Interviewer: The target is a bacterial RNA-binding protein, or possibly one domain of it, and the binder is a nanobody.

Target sequence: MDKIKDIVNDVMGDWAVKREGAGPEAPSAWLKKVLTKKELAHIRFNYFKKGVLGVWVDSSSWLYAFNLKKPDLLEKLRKVAGGIQDIRFRIGVTK

Starting nanobody: QVQLVESGGGLVQAGGSLRLSCAASGSISNILGMGWYRQAPGKQRELVAAIMSSGGTIYADSVKGRFTISRDNAKNTVYLQMNSLKPGDTAVYYCNLQSLRRNDLTAYWGQGTQVTVSS

This is the structural model for those sequences.
């Protein structure tokens, strides 16, 4: 019964705190599952910590648009990764 | 500080029309967009329509073709023209303004105006 170790290694909070660029499916892969290619071109994963997914966005128009759709986006993200409580967008470099 | 003053709500028969207005006043900088949300009893607040400062518009699927959002930049006022109203449009409608300051997005809300659509 090693499911406890697998659960610990799959811990969303500890994973986000490490902020690793490598490893099993990263939180950035969750964004790829729920966003279109056009949307993905304007964002970059920042962090995942204590259930909060941080995301860089490259313009104020995209920032506004993503914030308007945040409830729908969170619903879709929770279906892909059950530990997500919030997503926060900020303007920054995405490339 | 930003204040939003809503007007235009009321009672209307199904199939009728209403026009909501929301005037923004105060220290207003770097507005990203303005819009309308609504909340019916026992339901979550939902986006109805929004207009970006860039000019783009966004509508909920349930109101497309019936509602039109527009903006008067000279007055910092947003309008929602609501046509072909249905009883399901009954809700408190809230004006929303979002501004950006030093990478912080701040939302401002009006007090809400009641729209009631009767059969």
């Amino acid at each position: 019964m090693d499911k406890i170790k697998d659960i610990v290694n799959d811990v969303m909070g500890d994973w986000a705190v490490k902020r690793e660029g490598a490893g099993p499916e990263a939180p950035s892969a969750w964004l790829k599952k729920v966003l279109t290619k056009k949307e993905l071109a304007h964002i970059r994963f920042n962090y995942f910590k204590k259930g909060v997914l941080g995301v860089w966005v490259d313009s104020s128009s995209w920032l506004y648009a993503f914030n308007l759709k945040k409830p729908d986006l969170l619903e879709k993200l929770r279906k892909v990764a059950g530990g997500i409580q919030d997503i926060r967008f900020r303007i920054g470099v995405t490339k | 500080q930003v204040q939003l003053v809503e007007s235009g709500g009321g009672l209307v028969q199904a199939g009728g029309s209403l026009r909501l207005s929301c005037a923004a006043s105060g220290s207003i900088s770097n507005i990203l967009g303005m819009g309308w949300y609504r909340q019916a009893p026992g339901k979550q607040r939902e986006l109805v329509a929004a207009i970006m400062s860039s000019g783009g518009t966004i509508y909920a699927d349930s109101v497309k073709g019936r509602f039109t959002i527009s903006r008067d930049n000279a007055k910092n006022t947003v309008y929602l023209q609501m046509n072909s109203l249905k009883p399901g449009d009954t809700a408190v409608y809230y004006c929303n303004l979002q501004s950006l300051r030093r990478n912080d997005l701040t939302a401002y809300w009006g007090q809400g105006t009641q729209v009631t659509v009767s059969s």

Where is the site?

Designer: It spans a helical stretch of the target, including Leu63, Tyr64, Asn67 and Leu68, and a strand carrying Arg90 and Ile91. Replacements are always in the nanobody, numbered sequentially along its chain. Every structure and outcome here comes from computer modelling, with no experiment to confirm it.

Interviewer: In the first round, is the nanobody predicted to bind better with Gly35Asp/Asn103Tyr?

Designer: No, far worse, and it has no reliable pose. Gly35 in CDR1 grazes target Tyr64, while Asn103 in CDR3 hydrogen-bonds to Arg90 and the Ile91 backbone. A buried charge or a bulky ring could be responsible. The starting design remains the current lead.

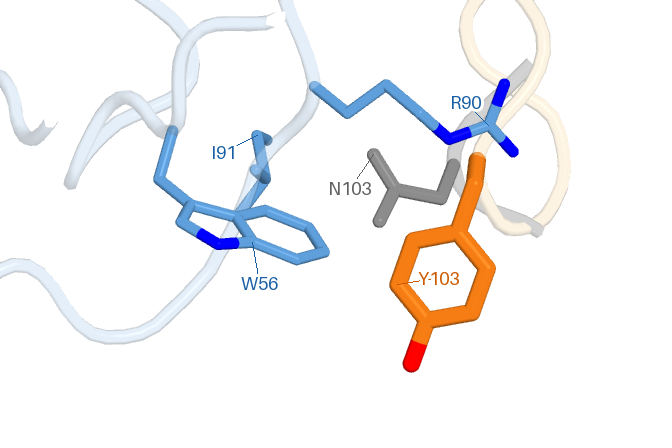
Asn103Tyr is laid onto the earlier pose near target Arg90 and Ile91, with the old side chain gray, the new one orange and target residues blue. Each close-up shows one of several predicted models, with close polar atoms joined by dashes; the discussion ignores those that don't recur across predictions.

Interviewer: What happens to modelled binding with Asn103Pro/Asp104Leu?

Designer: It gets weaker. Pro103 still touches target Arg90 and makes a backbone hydrogen bond with Ile91, but Leu104 trades a salt bridge to Arg90 for simple packing. Either replacement could carry the cost.

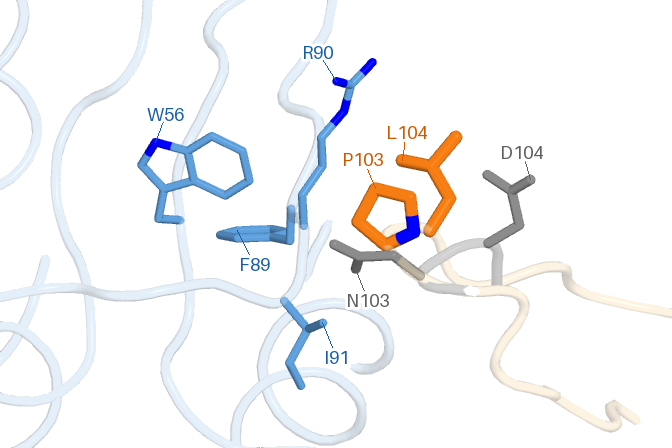
Asn103Pro/Asp104Leu is shown with target Phe89, Arg90 and Ile91.

Interviewer: Does the Ile58Glu/Asp104Leu variant show enhanced predicted affinity?

Designer: No, diminished. Position 58 in CDR2 only skims the target before and after. Leu104 makes no lasting contact, and neighbouring Asn103 loses its hydrogen bonds, which suggests a looser hold on the target strand.

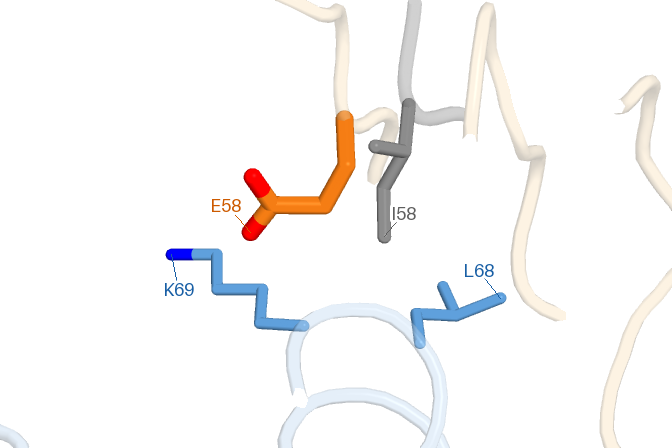
Ile58Glu is shown near target Leu68 and Lys69.

Interviewer: Is binding predicted to be better with Gln98Phe/Asn103Ile?

Designer: Yes, better, and this becomes the current lead. In CDR3, Gln98 lies against target Tyr64, whereas Phe98 also covers Asn67 and Leu68, plausibly burying more greasy surface. Ile103 rests on Arg90 and Ile91 and bonds to the latter backbone to backbone, which needs no polar side chain. This round cannot divide the credit.

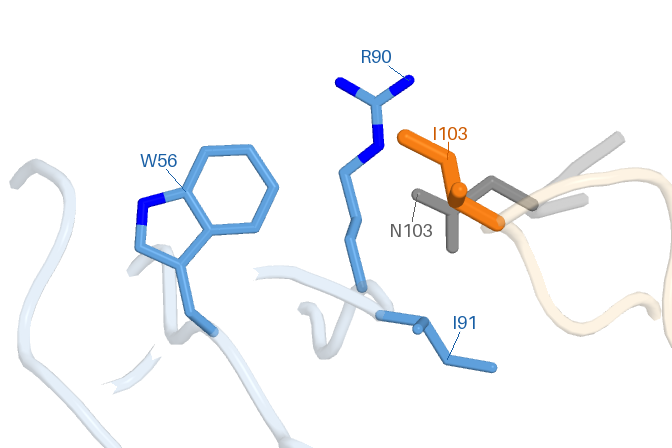
Asn103Ile is shown with target Trp56, Arg90 and Ile91.

Interviewer: What does the model expect if we go with Ser29Pro/Met52Pro?

Designer: Binding improves, so both join the current lead. Position 29 in CDR1 stays clear of the target, and Pro52 in CDR2 meets target Tyr64 as methionine does. Nanobody Asp104 gains a salt bridge to Arg88. Proline may steady the loops, but the local contacts don't explain the gain.

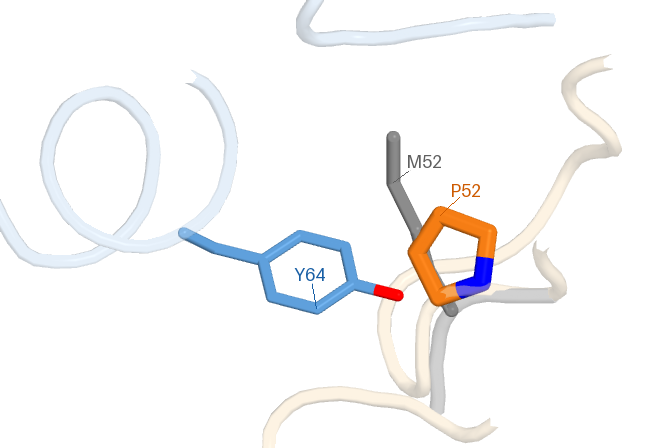
Met52Pro is shown beside target Tyr64, with the old binder laid onto the new pose.

Interviewer: Is predicted affinity enhanced by Ile58Arg/Leu105Ser?

Designer: No, greatly diminished, with no dependable pose. Leu105 in CDR3 sits against target Leu63 and Asn67, and small, polar serine would probably leave that patch uncovered. A long, charged arginine near target Leu68 may also interfere.

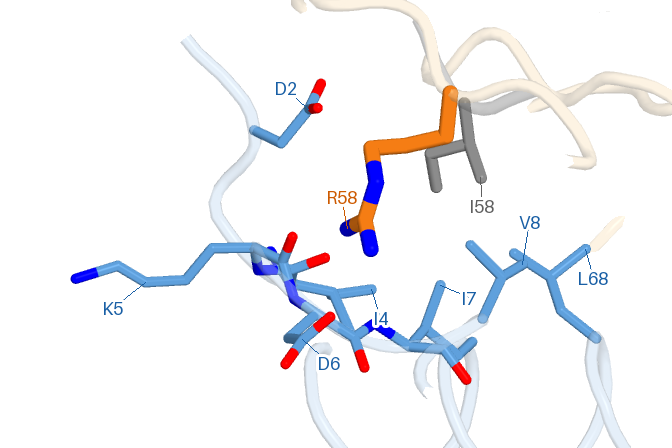
Ile58Arg is laid onto the earlier pose near target Leu68 and the stretch from Asp2 to Val8.

Interviewer: Should the nanobody bind better with Ile51Val/Asp104Met?

Designer: No, the prediction is about the same, so the current lead stays. Position 51 in CDR2 just brushes target Tyr64 either way. Met104 gives up the salt bridges to Arg88 and Arg90 but still lies along Arg90. Those bridges therefore seem dispensable here, perhaps because packing compensates.

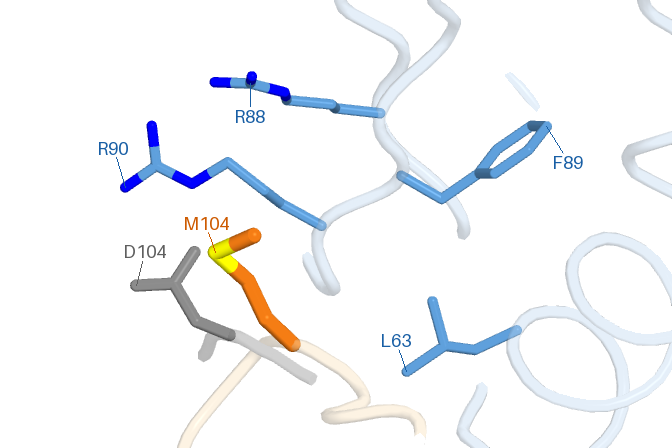
Asp104Met is shown with target Arg88, Phe89 and Arg90.

Interviewer: What happens to computed binding with Leu105Tyr?

Designer: It weakens. Tyrosine keeps leucine's contacts with target Leu63 and Asn67 and even hydrogen-bonds to Asn67, but nanobody Asp104 loses its bridge to Arg88. The ring may fit less comfortably and shift the loop.

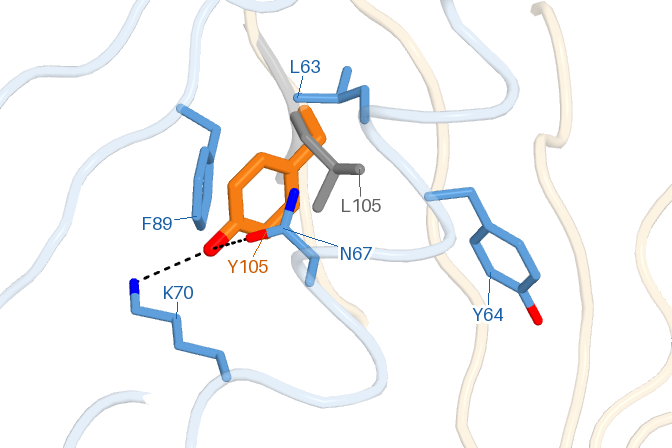
Leu105Tyr is shown with target Leu63, Tyr64 and Asn67.

Interviewer: Does Phe98Gln show enhanced predicted affinity over the current lead?

Designer: No, diminished. Restoring glutamine keeps the contact with target Tyr64 but gives up Asn67 and Leu68. This single replacement shows that phenylalanine contributes in its own right, probably by covering more of the helix.

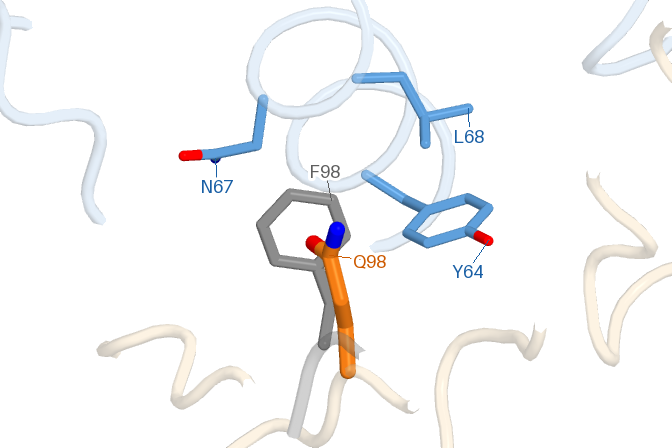
Phe98Gln is shown with target Tyr64, Asn67 and Leu68.

Interviewer: Is binding expected to be better with Leu32Gln/Leu100Phe?

Designer: No, about the same, and neither is kept. Gln32 in CDR1 preserves leucine's contact with target Tyr64. Phe100 in CDR3 reaches Leu63 as well as Ile91. Both may be tolerated, or their effects may cancel.

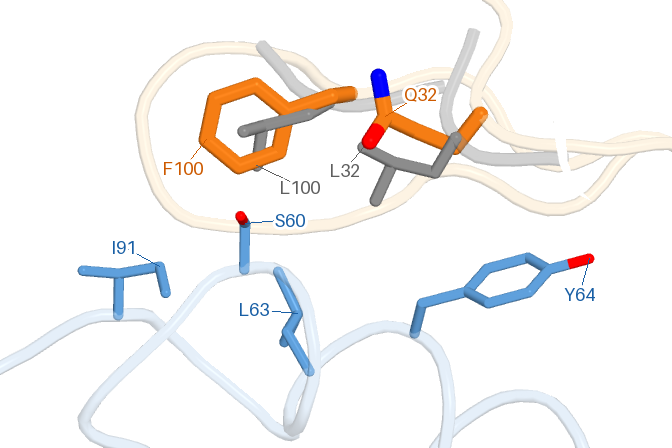
Leu32Gln/Leu100Phe is shown with target Leu63, Tyr64 and Ile91.

Interviewer: What becomes of predicted binding with Leu32Asp/Pro52Val?

Designer: It gets much weaker, and the model finds no convincing pose. Both positions flank target Tyr64 in the current lead. Aspartate would be costly to strip of water beside that ring, and valine removes proline's backbone constraint. Either could matter.

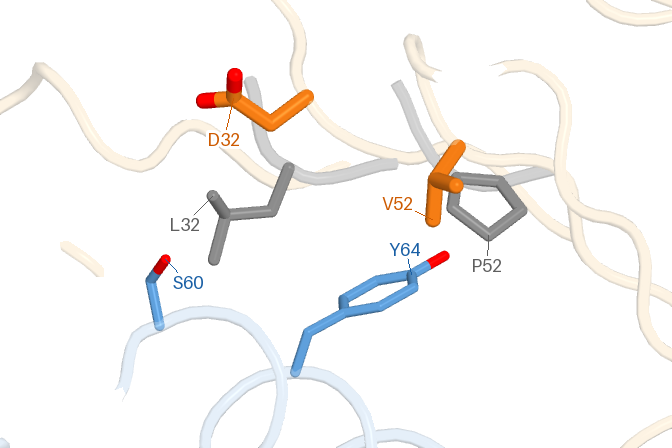
Leu32Asp/Pro52Val is laid onto the earlier pose near target Ser60 and Tyr64.

Interviewer: Does Ile58Glu alone enhance modelled affinity?

Designer: No, it is comparable, so isoleucine stays. Both side chains only graze target Leu68. That points to Asp104Leu as the likelier cause of the earlier Ile58Glu/Asp104Leu loss, although the background has since changed.

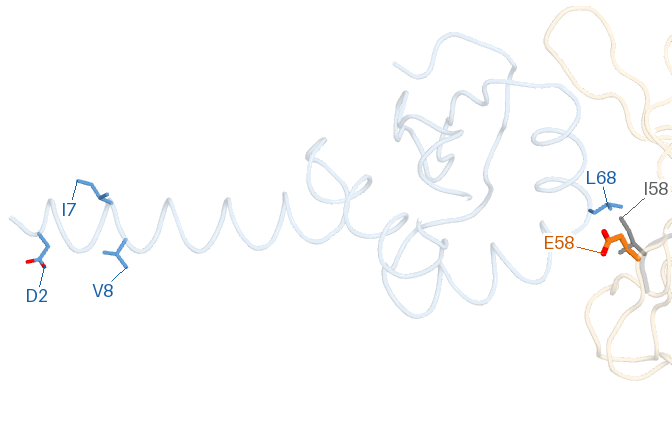
Ile58Glu is shown with target Ile7, Val8 and Leu68.

Interviewer: Is the nanobody predicted to bind better with Gly56Ala/Leu105Phe?

Designer: No, worse. Position 56 in CDR2 has no lasting target contact either way. Phe105 touches the same Leu63 and Asn67 as leucine, while nanobody Asp104 again loses Arg88. The echo of tyrosine suggests rings fit poorly at 105, though alanine may contribute.

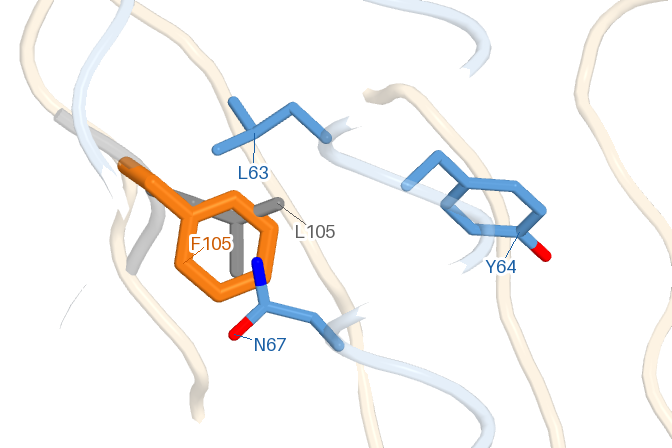
Leu105Phe is shown with target Leu63, Tyr64 and Asn67.

Interviewer: What happens to binding in the model with Pro52Leu/Phe98Gln?

Designer: It gets much weaker. Gln98 again lets go of target Asn67 and Leu68. Leu52 still meets Tyr64, and nanobody Met34 gains a backbone hydrogen bond to that tyrosine. Yet the drop exceeds that of Phe98Gln alone, suggesting proline suits position 52 better than leucine.

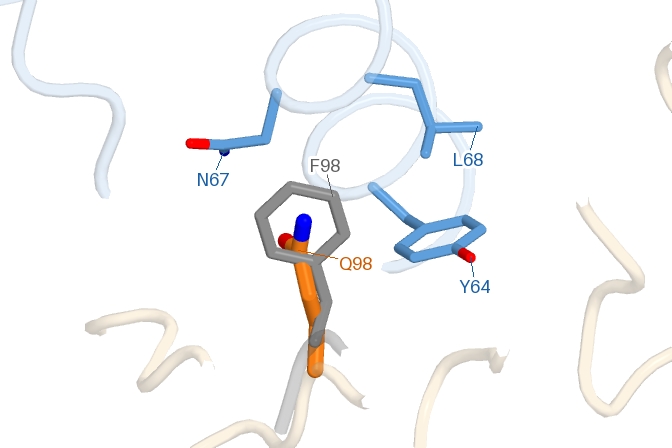
Phe98Gln is shown against target Tyr64, Asn67 and Leu68.

Interviewer: Does the Ala50Met variant show enhanced computed affinity?

Designer: No, greatly diminished. Ala50 in CDR2 nestles against target Leu68. Methionine reaches Tyr64 too, but the nanobody's framework Leu47 loses its contact with Leu68. I infer that the longer side chain crowds an already snug spot.

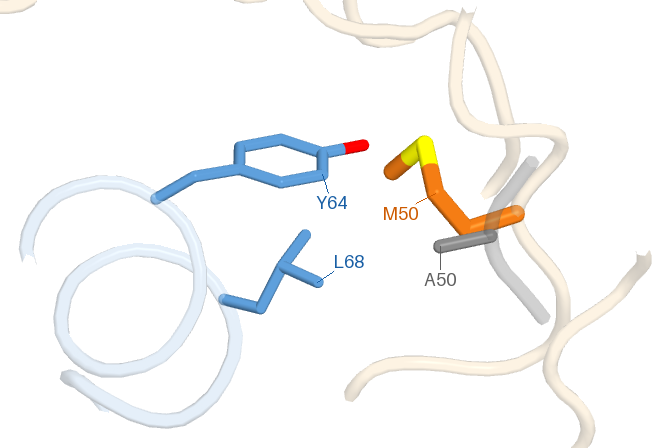
Ala50Met is shown with target Tyr64 and Leu68.

Interviewer: Is predicted binding better with Gly33Val/Phe98Trp?

Designer: No, far worse, with no trustworthy pose. Gly33 in CDR1 brushes target Tyr64, and Phe98 already lies against it. Both replacements add bulk around that ring, so crowding is plausible, but neither can be singled out.

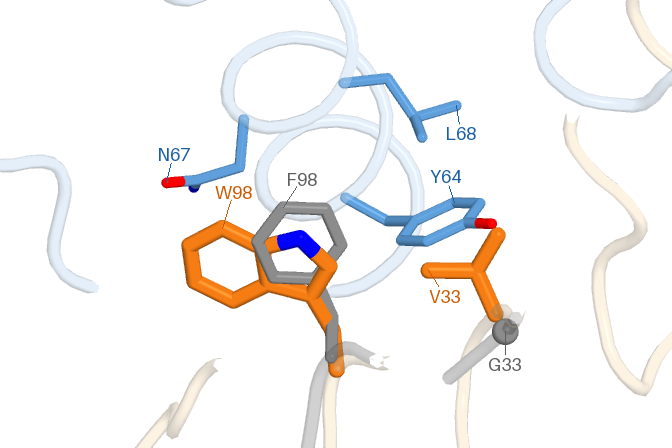
Gly33Val/Phe98Trp is laid onto the earlier pose by target Tyr64, Asn67 and Leu68.

Interviewer: What is expected of binding if we go with Leu32Met?

Designer: It improves, making this the current lead. Methionine keeps the contact with target Tyr64 and extends to Ser60, probably helped by its flexible, unbranched chain. Elsewhere, nanobody Gln44 meets Glu75 and Leu105 meets Tyr64, while Leu100 leaves Ile91, so the whole interface seems to settle a little differently.

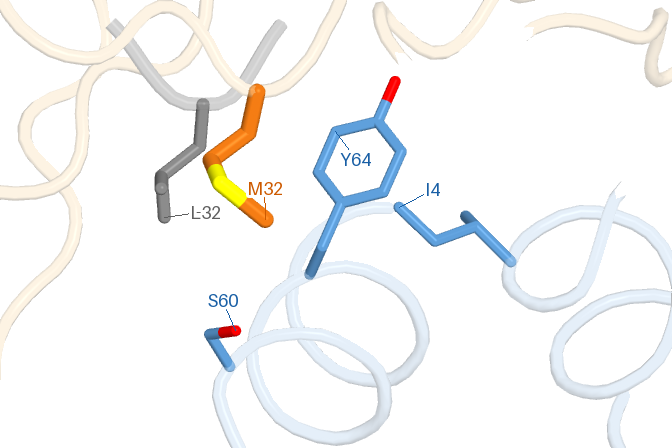
Leu32Met is shown with target Ile4, Ser60 and Tyr64.

Interviewer: Does Gly56Arg/Ile58Leu enhance predicted affinity?

Designer: No, it is greatly diminished, and the nanobody takes a different pose. Arg56 has no lasting target contact, and Leu58 loses isoleucine's faint touch on Leu68. Those contacts explain little, though losing glycine might reshape CDR2.

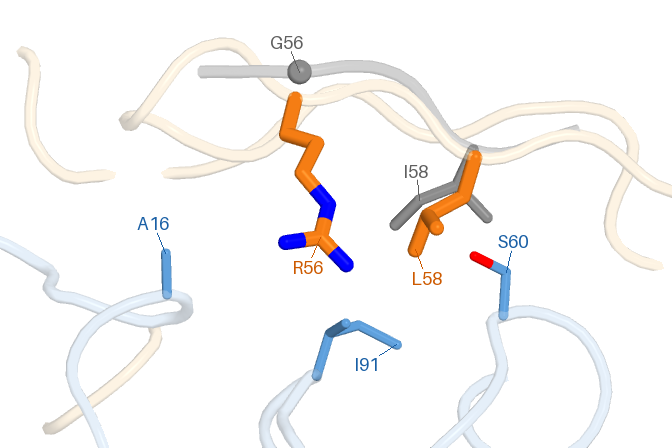
Gly56Arg/Ile58Leu is shown with target Ala16, Ser60 and Ile91, with the old binder laid onto the new pose.

Interviewer: Does the nanobody bind better in the model with Pro52Ile/Asp104Lys?

Designer: No, worse. Ile52 only skims target Tyr64, where proline sits firmly. Lys104 still lies along Arg90 but swaps a salt bridge for a like charge, and nanobody Gln44 loses Glu75. Repulsion and looser packing could both contribute.

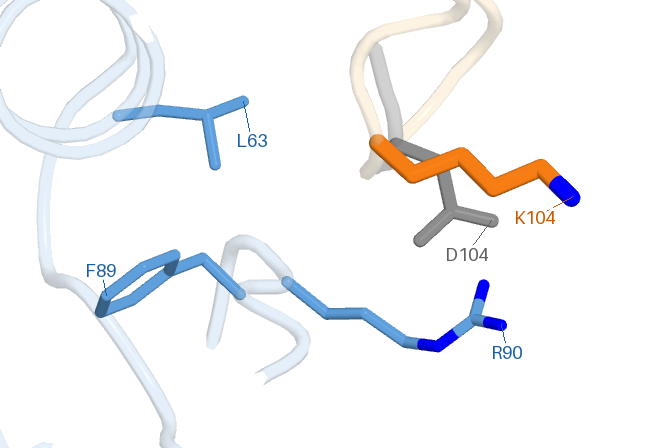
Asp104Lys is shown with target Leu63, Phe89 and Arg90.

Interviewer: Which design comes out best overall?

Designer: The one carrying Ser29Pro/Leu32Met/Met52Pro/Gln98Phe/Asn103Ile. It is predicted to bind far better than the start, with a confidently modelled interface.

Final nanobody: QVQLVESGGGLVQAGGSLRLSCAASGSIPNIMGMGWYRQAPGKQRELVAAIPSSGGTIYADSVKGRFTISRDNAKNTVYLQMNSLKPGDTAVYYCNLFSLRRIDLTAYWGQGTQVTVSS

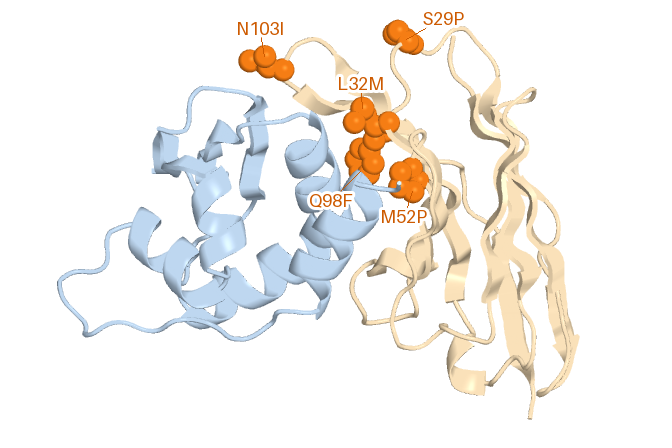
The final complex shows the target in pale blue and the nanobody in pale orange, with side chains that differ from the start as orange spheres.

Interviewer: So what does this target want from a binder?

Designer: The predictions favor well-fitted, mostly nonpolar cover for its helix around Tyr64 and Leu68. On the nanobody, that means phenylalanine at 98, methionine at 32, small alanine at 50 and leucine at 105, with proline at 52, which arrives together with Pro29. Framework Tyr37, Gln44 and Leu47 extend the interface across target Leu68, Pro71 and Glu75.

At the target strand, the favored design pairs the backbone of Ile103 with Ile91 and sets Asp104 against Arg90. Methionine appears tolerable at 104, whereas leucine and lysine occur only in variants predicted to be weaker.

The predictions argue against a long side chain at 50, a ring at 105 and glutamine at 98. Less firmly, since these come in pairs, they discourage aspartate near target Tyr64 and replacing the nanobody's glycines at 33, 35 and 56. An added contact is no guarantee of better predicted binding, because its neighbours must still fit.